User: The target is pyrimidine/purine nucleoside phosphorylase from Vibrio cholerae serotype O1: MIKENVYFDGNVKSLGFSQQDGESTVGVMAPGQYTFGTGAPERMTVVKGALTIKRVTDADWVTFTAGEAFEVAGNSSFDLQVEVATAYLCEFLPA

The starting antibody Fv is: VH: QVQLVQSGAEVKKPGASVKVSCKASGYTFTRYTIHWVRQAPGQGLEWMGYIDLRHMYKKYNEKFKGKATMTSDTSASTAYMELSSLRSDDTAVYYCARDPIYSYGMDYWGQGTTVTVSS VL: DIVMTQSPSTLSASVGDRVTITCKASQSVDDYFAWYQQKPGKAPKLLISDATTLQSGVPSRFSGSGSGTEFTLTISSLQPDDFATYFCQQHSGDTVTFGQGTKLEIK

A model of the two together, with the target as the first chain:
Amino acid sequence: MIKENVYFDGNVKSLGFSQQDGESTVGVMAPGQYTFGTGAPERMTVVKGALTIKRVTDADWVTFTAGEAFEVAGNSSFDLQVEVATAYLCEFLPA
Amino acid sequence: QVQLVQSGAEVKKPGASVKVSCKASGYTFTRYTIHWVRQAPGQGLEWMGYIDLRHMYKKYNEKFKGKATMTSDTSASTAYMELSSLRSDDTAVYYCARDPIYSYGMDYWGQGTTVTVSS
Amino acid sequence: DIVMTQSPSTLSASVGDRVTITCKASQSVDDYFAWYQQKPGKAPKLLISDATTLQSGVPSRFSGSGSGTEFTLTISSLQPDDFATYFCQQHSGDTVTFGQGTKLEIK
């Protein structure tokens, strides 16, 4: 079954799924500012739009556009600034 | 096999605090959500909130905001729920339950922790 | 808030009977819905996920139906092991609500 996961009063929604190698989500973020924590390490790929992010270890904000990806360490967090509705893939990586 | 093992029963006086633990095994802790659900004696199930361990996102039932605090220790695969300012009507069995990201339903439950608040 | 109302509150039946338990939502919850069985002194057990999906290890005499605002749990031929309390649950959006429960008793 495909499950809809809802965050931030509905401003971020994702569809969760699993494959043999792990779990992933495909989601959309409405324009806004968000902070996500991480349990496991993650790879985020922008599908359409842009994510401007700052991880705990980043000196400055970095923008990723469609086709680009970034990783966030487990047990960490990152801040996001989203100017236009943006679609993404989130892959949960082995620790 | 998936297991959620909760800490033992607690007897508390009004005004005290209690912290219930829920240790997970048999699956990747940081890929699921943990719900907390309570059941007063002879009553139904009451949802208290969840912690999504993928994104460290918490959502509380409004009734329990300021009363309950949900936390986790990912290195120990353990979720915690702390209740403050206990009252006699907080006497209940408290359950943790796992919720997958790909289906609707809490598929594995802890055995429950009885908290008794003596008046 | 979404209120889940189960009926009946108590149901008396005999082994071999076909029984139905209903759950009504105060607004649409689509199929974001589950059924649980609970025996005295035990944690709830998931029977039906996603309104209609039977969980592994649950006997095929259990079935779920419905979507939106009205859901039904059916036991086609009651067995002694089925006398328990049954709860419905919705998870539309980011909050969860349980129904008040239906106690299924032996007649």
């Amino acid at each position: 079954m495909i499950k809809e996961n809802v965050y931030f009063d509905g401003n971020v929604k994702s569809l969760g799924f699993s494959q043999q190698d792990g779990e992933s989500t495909v989601g959309v973020m409405a324009p806004g500012q968000y902070t996500f924590g991480t349990g496991a390490p993650e790879r985020m790929t922008v599908v359409k739009g842009a994510l401007t992010i700052k991880r705990v270890t980043d000196a400055d904000w970095v923008t990723f556009t469609a086709g680009e990806a970034f990783e966030v360490a487990g047990n960490s967090s990152f801040d996001l600034q989203v100017e236009v509705a943006t679609a993404y893939l989130c892959e949960f990586l082995p620790a | 096999q998936v297991q959620l093992v909760q800490s033992g029963a607690e007897v508390k006086k009004p005004g005290a605090s209690v912290k219930v633990s829920c240790k997970a095994s048999g699956y990747t802790f940081t890929r699921y959500t943990i719900h907390w659900v309570r059941q007063a004696p002879g009553q139904g199930l009451e949802w208290m909130g969840y912690i999504d361990l993928r994104h460290m996102y918490k959502k509380y039932n409004e009734k329990f905001k300021g009363k309950a605090t949900m936390t986790s220790d990912t290195s120990a695969s353990t979720a915690y729920m702390e209740l403050s300012s206990l009252r006699s009507d907080d006497t209940a069995v408290y359950y943790c339950a796992r919720d997958p990201i790909y289906s609707y339903g809490m598929d594995y439950w802890g055995q429950g922790t009885t908290v008794t608040v003596s008046s | 808030d979404i209120v889940m109302t189960q009926s009946p509150s108590t149901l008396s039946a005999s082994v071999g009977d076909r029984v139905t338990i209903t759950c009504k939502a105060s607004q649409s919850v689509d199929d974001y819905f589950a059924w649980y069985q609970q025996k005295p002194g035990k944690a709830p057990k998931l029977l039906i996920s996603d309104a209609t999906t039977l969980q592994s290890g649950v006997p095929s005499r259990f079935s779920g139906s419905g979507s939106g605002t009205e859901f039904t749990l059916t036991i086609s031929s009651l067995q002694p092991d089925d006398f328990a309390t049954y709860f419905c649950q919705q998870h539309s959006g980011d909050t969860v609500t349980f129904g008040q429960g239906t106690k299924l008793e032996i007649k």

Where do they meet?

Expert: Mostly along target strands. The heavy CDR-H2 loop lies against Tyr7, Phe92 and the Phe36 to Gly39 stretch, while CDR-H3 reaches Lys3 and Glu23. Antibody residues are marked heavy or light, all others are the target's, and numbering is sequential along each chain. All structures and binding effects here are computed predictions, not laboratory measurements.

User: The first trial pairs heavy Ile101→Leu, against Gly16 and Glu23, with light Gly93→Asp, which starts out grazing Val6. Is binding predicted to drop?

Expert: Yes, probably, so the start remains the reference, the best design so far. The leucine keeps both contacts, the aspartate finds no steady partner, and heavy Arg31 loses its salt bridge to Glu23, which may explain the decline.

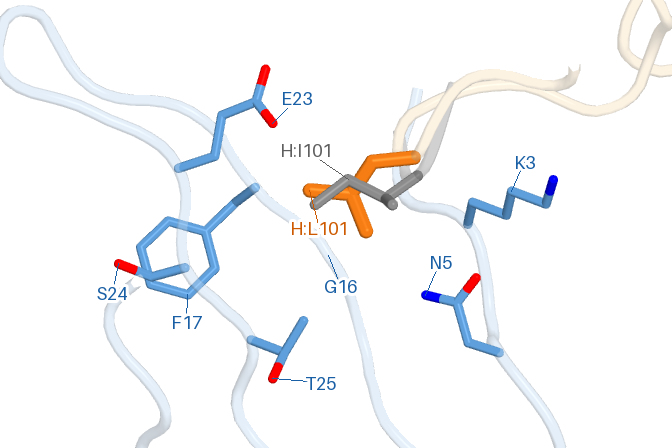
Heavy Ile101→Leu near Gly16 and Glu23, with the old side chain gray, the new orange and target residues blue. Here and below, any dashes link polar atoms that lie close in one sampled model; the text counts only contacts that most of the models share.

User: Next come heavy Arg54→Trp and Pro100→Arg with light Asp50→Val and Gly93→Ile. The old arginine hydrogen-bonds to Tyr7 and Gly39 and touches Phe92; the others meet Lys3, Met1 and, faintly, Val6, respectively. Is predicted binding unaffected?

Expert: No, it falls sharply. No reliable bound arrangement emerges, so contacts cannot identify the responsible replacement.

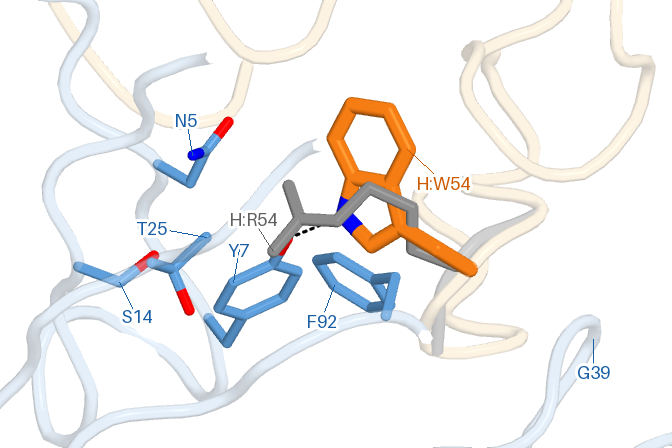
Heavy Arg54→Trp near Tyr7, Gly39 and Phe92.

User: Heavy His55 rests against Tyr7, Phe36 and Phe92, with a backbone bond to Gly37. Classify the predicted effect of heavy His55→Lys.

Expert: Essentially unchanged, so it is not kept. Lysine preserves those contacts and adds a salt bridge to Glu42. Losses elsewhere, including heavy Arg54's bond to Tyr7, may offset that.

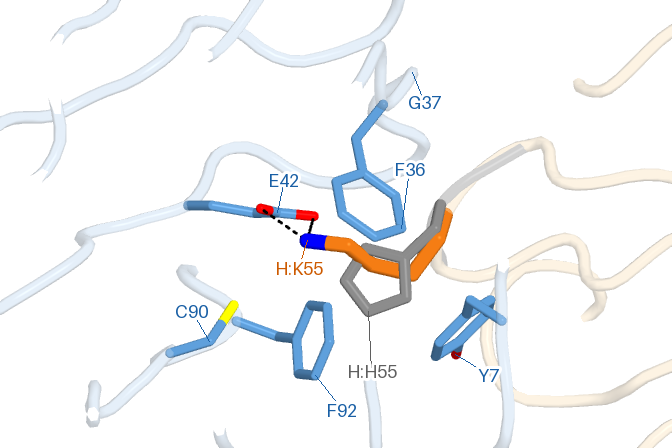
Heavy His55→Lys near Tyr7, Phe36 and Glu42.

User: Assume heavy Met56→Leu is introduced, where methionine lies against Gly37 and Thr38. Is binding predicted to drop?

Expert: No, it is predicted to rise, and this becomes the reference. The contacts stay the same and do not explain why; perhaps the less flexible leucine loses less freedom on binding.

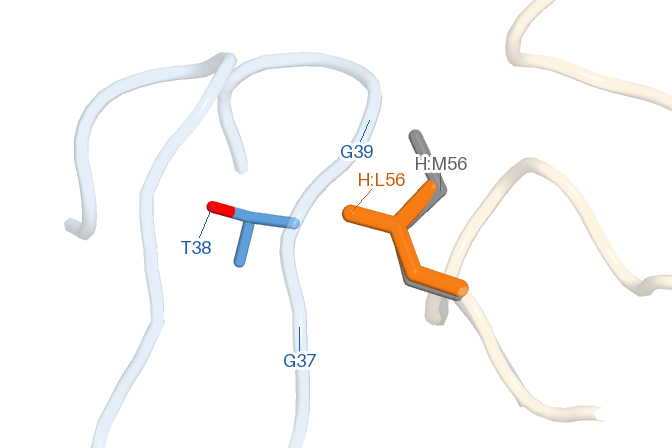
Heavy Met56→Leu beside Gly37 and Thr38.

User: Now combine heavy His55→Lys by the aromatic cluster, heavy Leu56→Met by Thr38, heavy Ile101→Leu, currently contacting Asn5, Glu23 and Phe92, and light Gly93→Asp by Val6. Is it true that predicted binding is unaffected?

Expert: Yes, essentially, and the reference stands. The lysine bridges to Glu42, while heavy Leu101 retains only Glu23. Gains and losses may cancel.

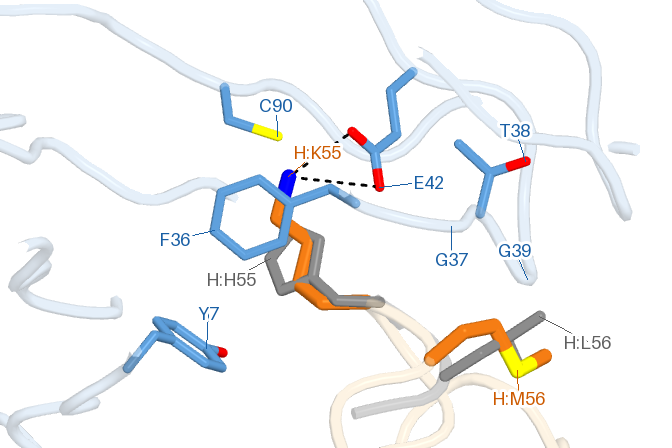
Heavy His55→Lys and Leu56→Met near Tyr7, Thr38 and Glu42.

User: Classify heavy Tyr50→Leu, Arg54→Val, Ile101→Leu and Tyr104→Val together. The first position grazes Val6, the middle two have the contacts already described, and the last touches Lys3 and bonds to Glu4's backbone.

Expert: Predicted binding is greatly decreased. The backbone bonds to Gly39 and Asn5 survive, but the valines lose the hydrogen bonds to Tyr7 and Glu4. Removing those long, polar-tipped side chains plausibly contributes.

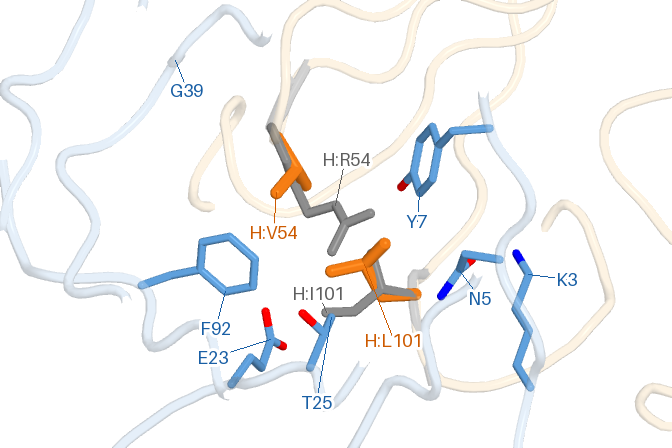
Heavy Arg54→Val and Ile101→Leu near Asn5, Tyr7 and Phe92.

User: Heavy Arg31 pairs with Glu23; heavy Tyr102 covers Phe17, Ser18 and Glu23 and shares a backbone bond with Ile2. With heavy Arg31→Lys and Tyr102→Ile, is binding predicted to drop?

Expert: Yes, it is predicted to drop. Lysine keeps the salt bridge, but isoleucine holds only Phe17, suggesting that the broad ring is missed.

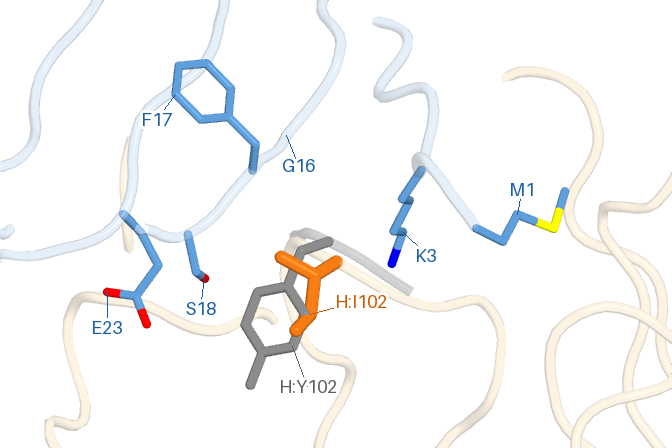
Heavy Tyr102→Ile near Phe17, Ser18 and Glu23.

User: Would heavy Arg31→Tyr, Leu56→Ser and Tyr102→Val plus light Asp94→Val leave predicted binding unaffected? The old partners include Glu23, Thr38, Phe17 and Val6, respectively.

Expert: No, it drops steeply, and the antibody cannot be placed with confidence. Losing a charge pair and shrinking two packing side chains could contribute, but none is isolated.

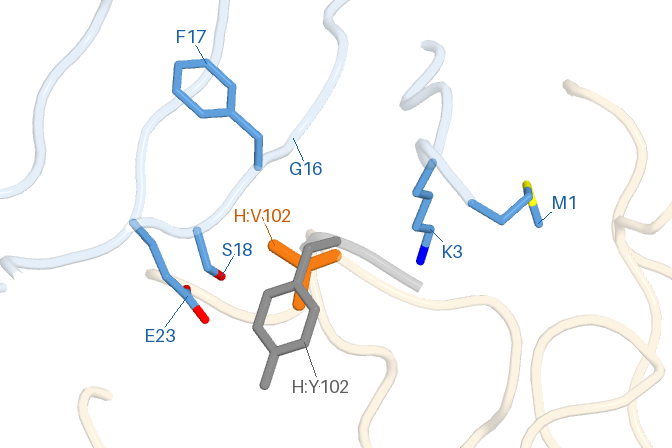
Heavy Tyr102→Val near Gly16, Phe17 and Ser18.

User: Classify heavy His55→Lys, at the aromatic cluster, together with heavy Pro100→Met, where the backbone bonds to Lys3.

Expert: Predicted binding is increased, and both enter the reference. Lysine reaches Glu42 while its hydrocarbon stem lies against the rings. Methionine keeps the Lys3 bond, and heavy Ser103 adds another. Since the lysine alone is neutral in an earlier trial, removing proline may help the loop settle, though that replacement is not tested separately.

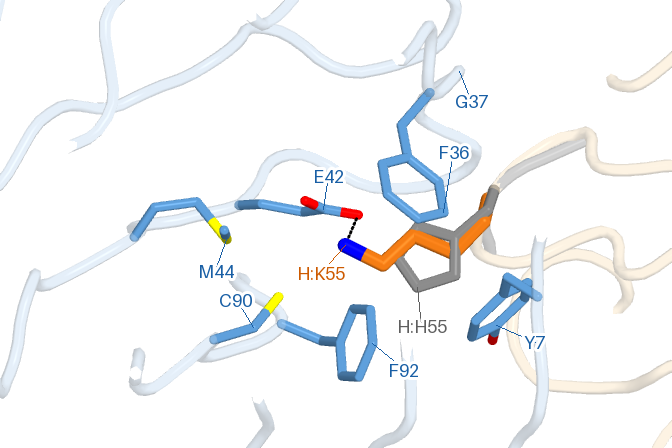
Heavy His55→Lys near Phe36, Glu42 and Phe92.

User: Assume heavy Asp99→Glu, at a salt bridge with Lys3. Is binding predicted to drop?

Expert: No, it is predicted to stay level, and aspartate stays. Glutamate makes the same bridge, so charge seems to matter more than length.

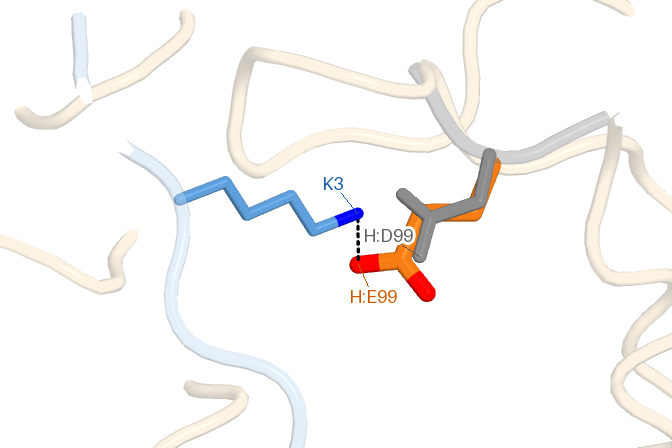
Heavy Asp99→Glu beside Lys3.

User: Consider heavy Lys58→Thr and Ile101→Leu with light Gly93→Asp and Asp94→Gly. Light Asp94 touches Val6 and sits near Asp9; the others now make little or no contact. Is predicted binding unaffected?

Expert: No, it rises slightly, and all four join the reference. None of the new residues does more than brush the target. Relief of repulsion from Asp9 is plausible, but the credit cannot be divided.

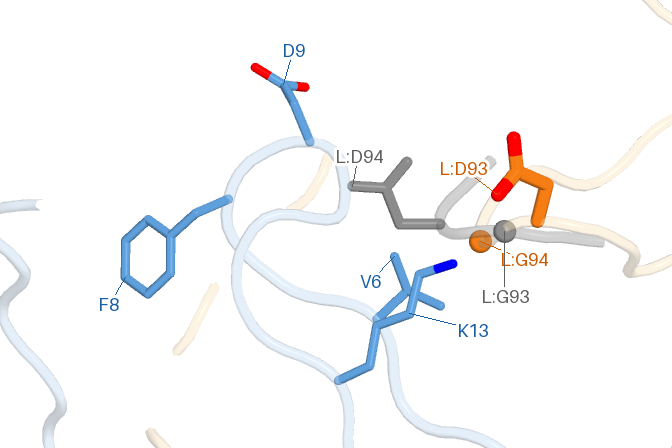
Light Asp94→Gly and Gly93→Asp near Val6, Asp9 and Lys13.

User: Classify heavy Tyr57→Trp, Ser103→Glu and Tyr104→His with light Asp31→Trp. The heavy residues hydrogen-bond to Phe8, Lys3 and Glu4, respectively; the light one skims Met1.

Expert: Greatly decreased, by prediction. Heavy Trp57 bonds to Val6's backbone instead of Phe8's, and heavy His104 loses the Glu4 bond. Light Trp31 settles against Met1, but the extra packing apparently cannot compensate.

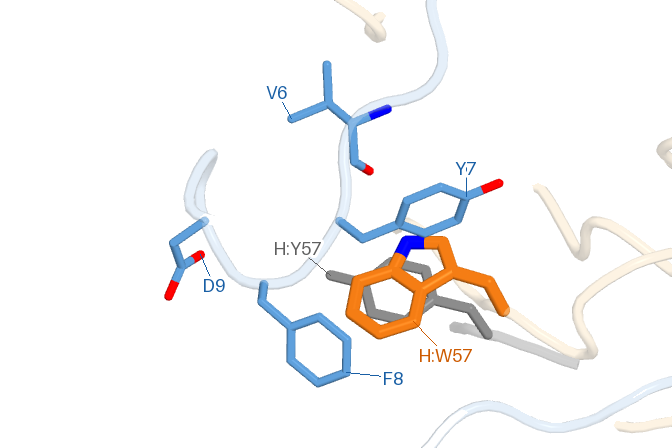
Heavy Tyr57→Trp near Val6, Tyr7 and Phe8.

User: Light Tyr32 touches Met1, and light Gly94 grazes Val6. Given light Tyr32→Phe and Gly94→Met, is binding predicted to drop?

Expert: No, it is predicted to hold level, and neither is kept. Phenylalanine loses Met1 while the new methionine meets Val6 and Asp9, possibly an even trade.

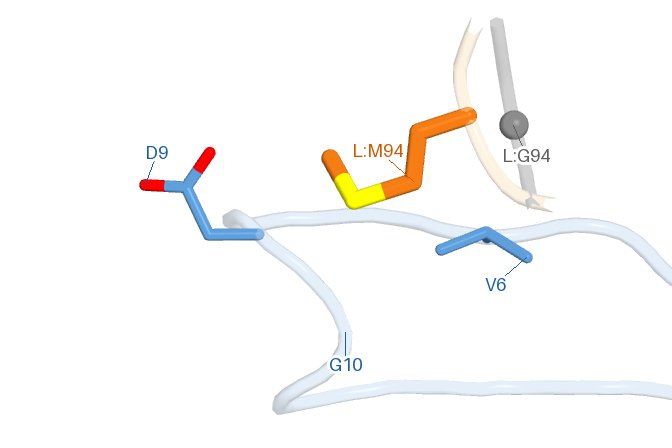
Light Gly94→Met near Val6 and Asp9.

User: Heavy Tyr102 spans Gly16 to Ser18, and heavy Tyr104 covers Met1 and Lys3, each also bonding to target backbone. Would heavy Tyr102→Ile with Tyr104→His leave predicted binding unaffected?

Expert: No, it falls sharply. Both new residues make only glancing contact, probably because they lack tyrosine's reach and hydroxyl.

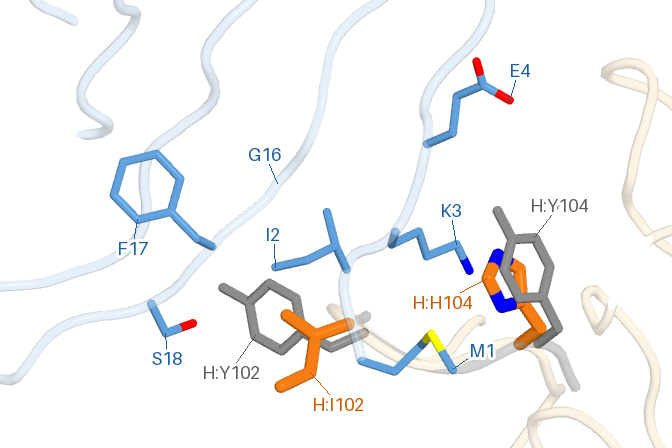
Heavy Tyr102→Ile and Tyr104→His near Lys3, Glu4 and Phe17.

User: Classify heavy Arg54→His with Ser103→Asp. The arginine now bonds to Asn5 and Gly39 and touches Phe92; the serine's backbone bonds to Lys3.

Expert: Predicted binding is greatly decreased. Histidine keeps Gly39 and Phe92 but loses Asn5, and aspartate loses the Lys3 bond. Heavy Lys59's salt bridge to Asp9 also goes, suggesting a wider disturbance.

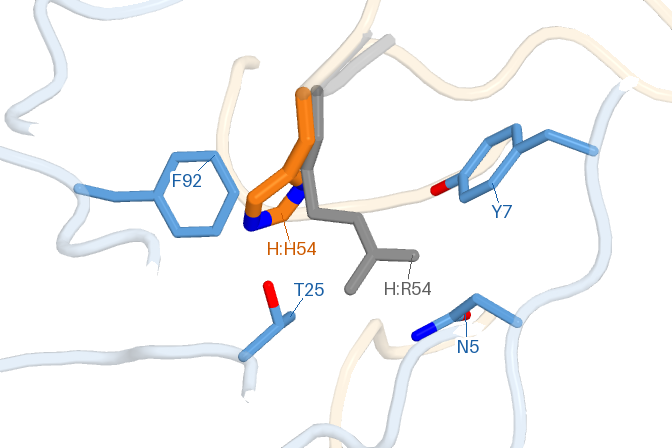
Heavy Arg54→His near Asn5, Tyr7 and Phe92.

User: Assume heavy Leu56→Ile, against Gly37 and Thr38. Is binding predicted to drop?

Expert: Yes, slightly, so leucine stays. Isoleucine touches the same residues, though heavy Arg31 loses its Glu23 bridge. Branching nearer the backbone may fit less well; the local contacts do not settle it.

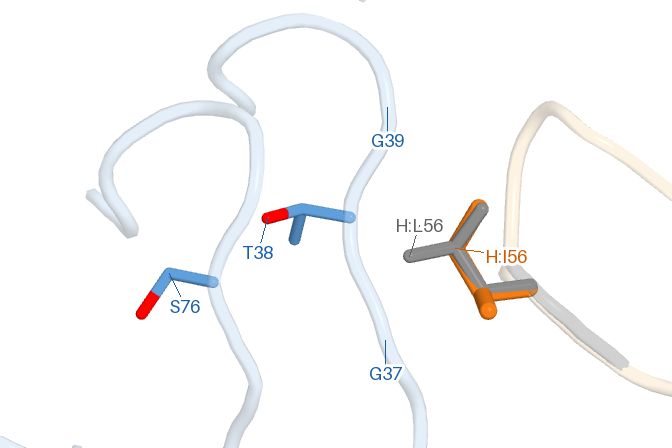
Heavy Leu56→Ile beside Gly37 and Thr38.

User: Which design is best overall?

Expert: The one carrying heavy His55→Lys, Met56→Leu, Lys58→Thr, Pro100→Met and Ile101→Leu, with light Gly93→Asp and Asp94→Gly. It is predicted to bind far better than the start, with a confidently modelled interface: VH: QVQLVQSGAEVKKPGASVKVSCKASGYTFTRYTIHWVRQAPGQGLEWMGYIDLRKLYTKYNEKFKGKATMTSDTSASTAYMELSSLRSDDTAVYYCARDMLYSYGMDYWGQGTTVTVSS VL: DIVMTQSPSTLSASVGDRVTITCKASQSVDDYFAWYQQKPGKAPKLLISDATTLQSGVPSRFSGSGSGTEFTLTISSLQPDDFATYFCQQHSDGTVTFGQGTKLEIK

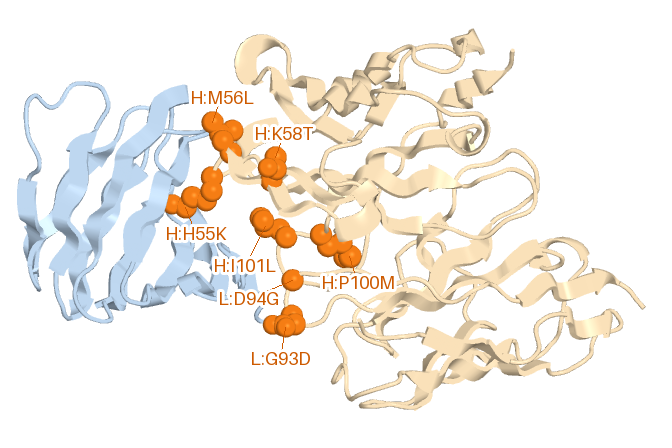
The final complex, with the target pale blue, the antibody pale orange and side chains differing from the start as orange spheres.

User: What does this target want from a binder?

Expert: The predictions favor an interface carried by the heavy chain, with complementary charges: heavy Arg31, Lys55 and Lys59 facing Glu23, Glu42 and Asp9, and an acid at heavy 99 facing Lys3. They favor leucine at heavy 56, arginine at heavy 54, and tyrosines at heavy 57, 102 and 104, which both pack and hydrogen-bond to target backbone.

More tentatively, they favor avoiding proline at heavy 100 and an acid at light 94, near Asp9. Above all, avoid replacing heavy Arg54 or those three tyrosines: every trial doing so lowers predicted binding, although each includes other replacements.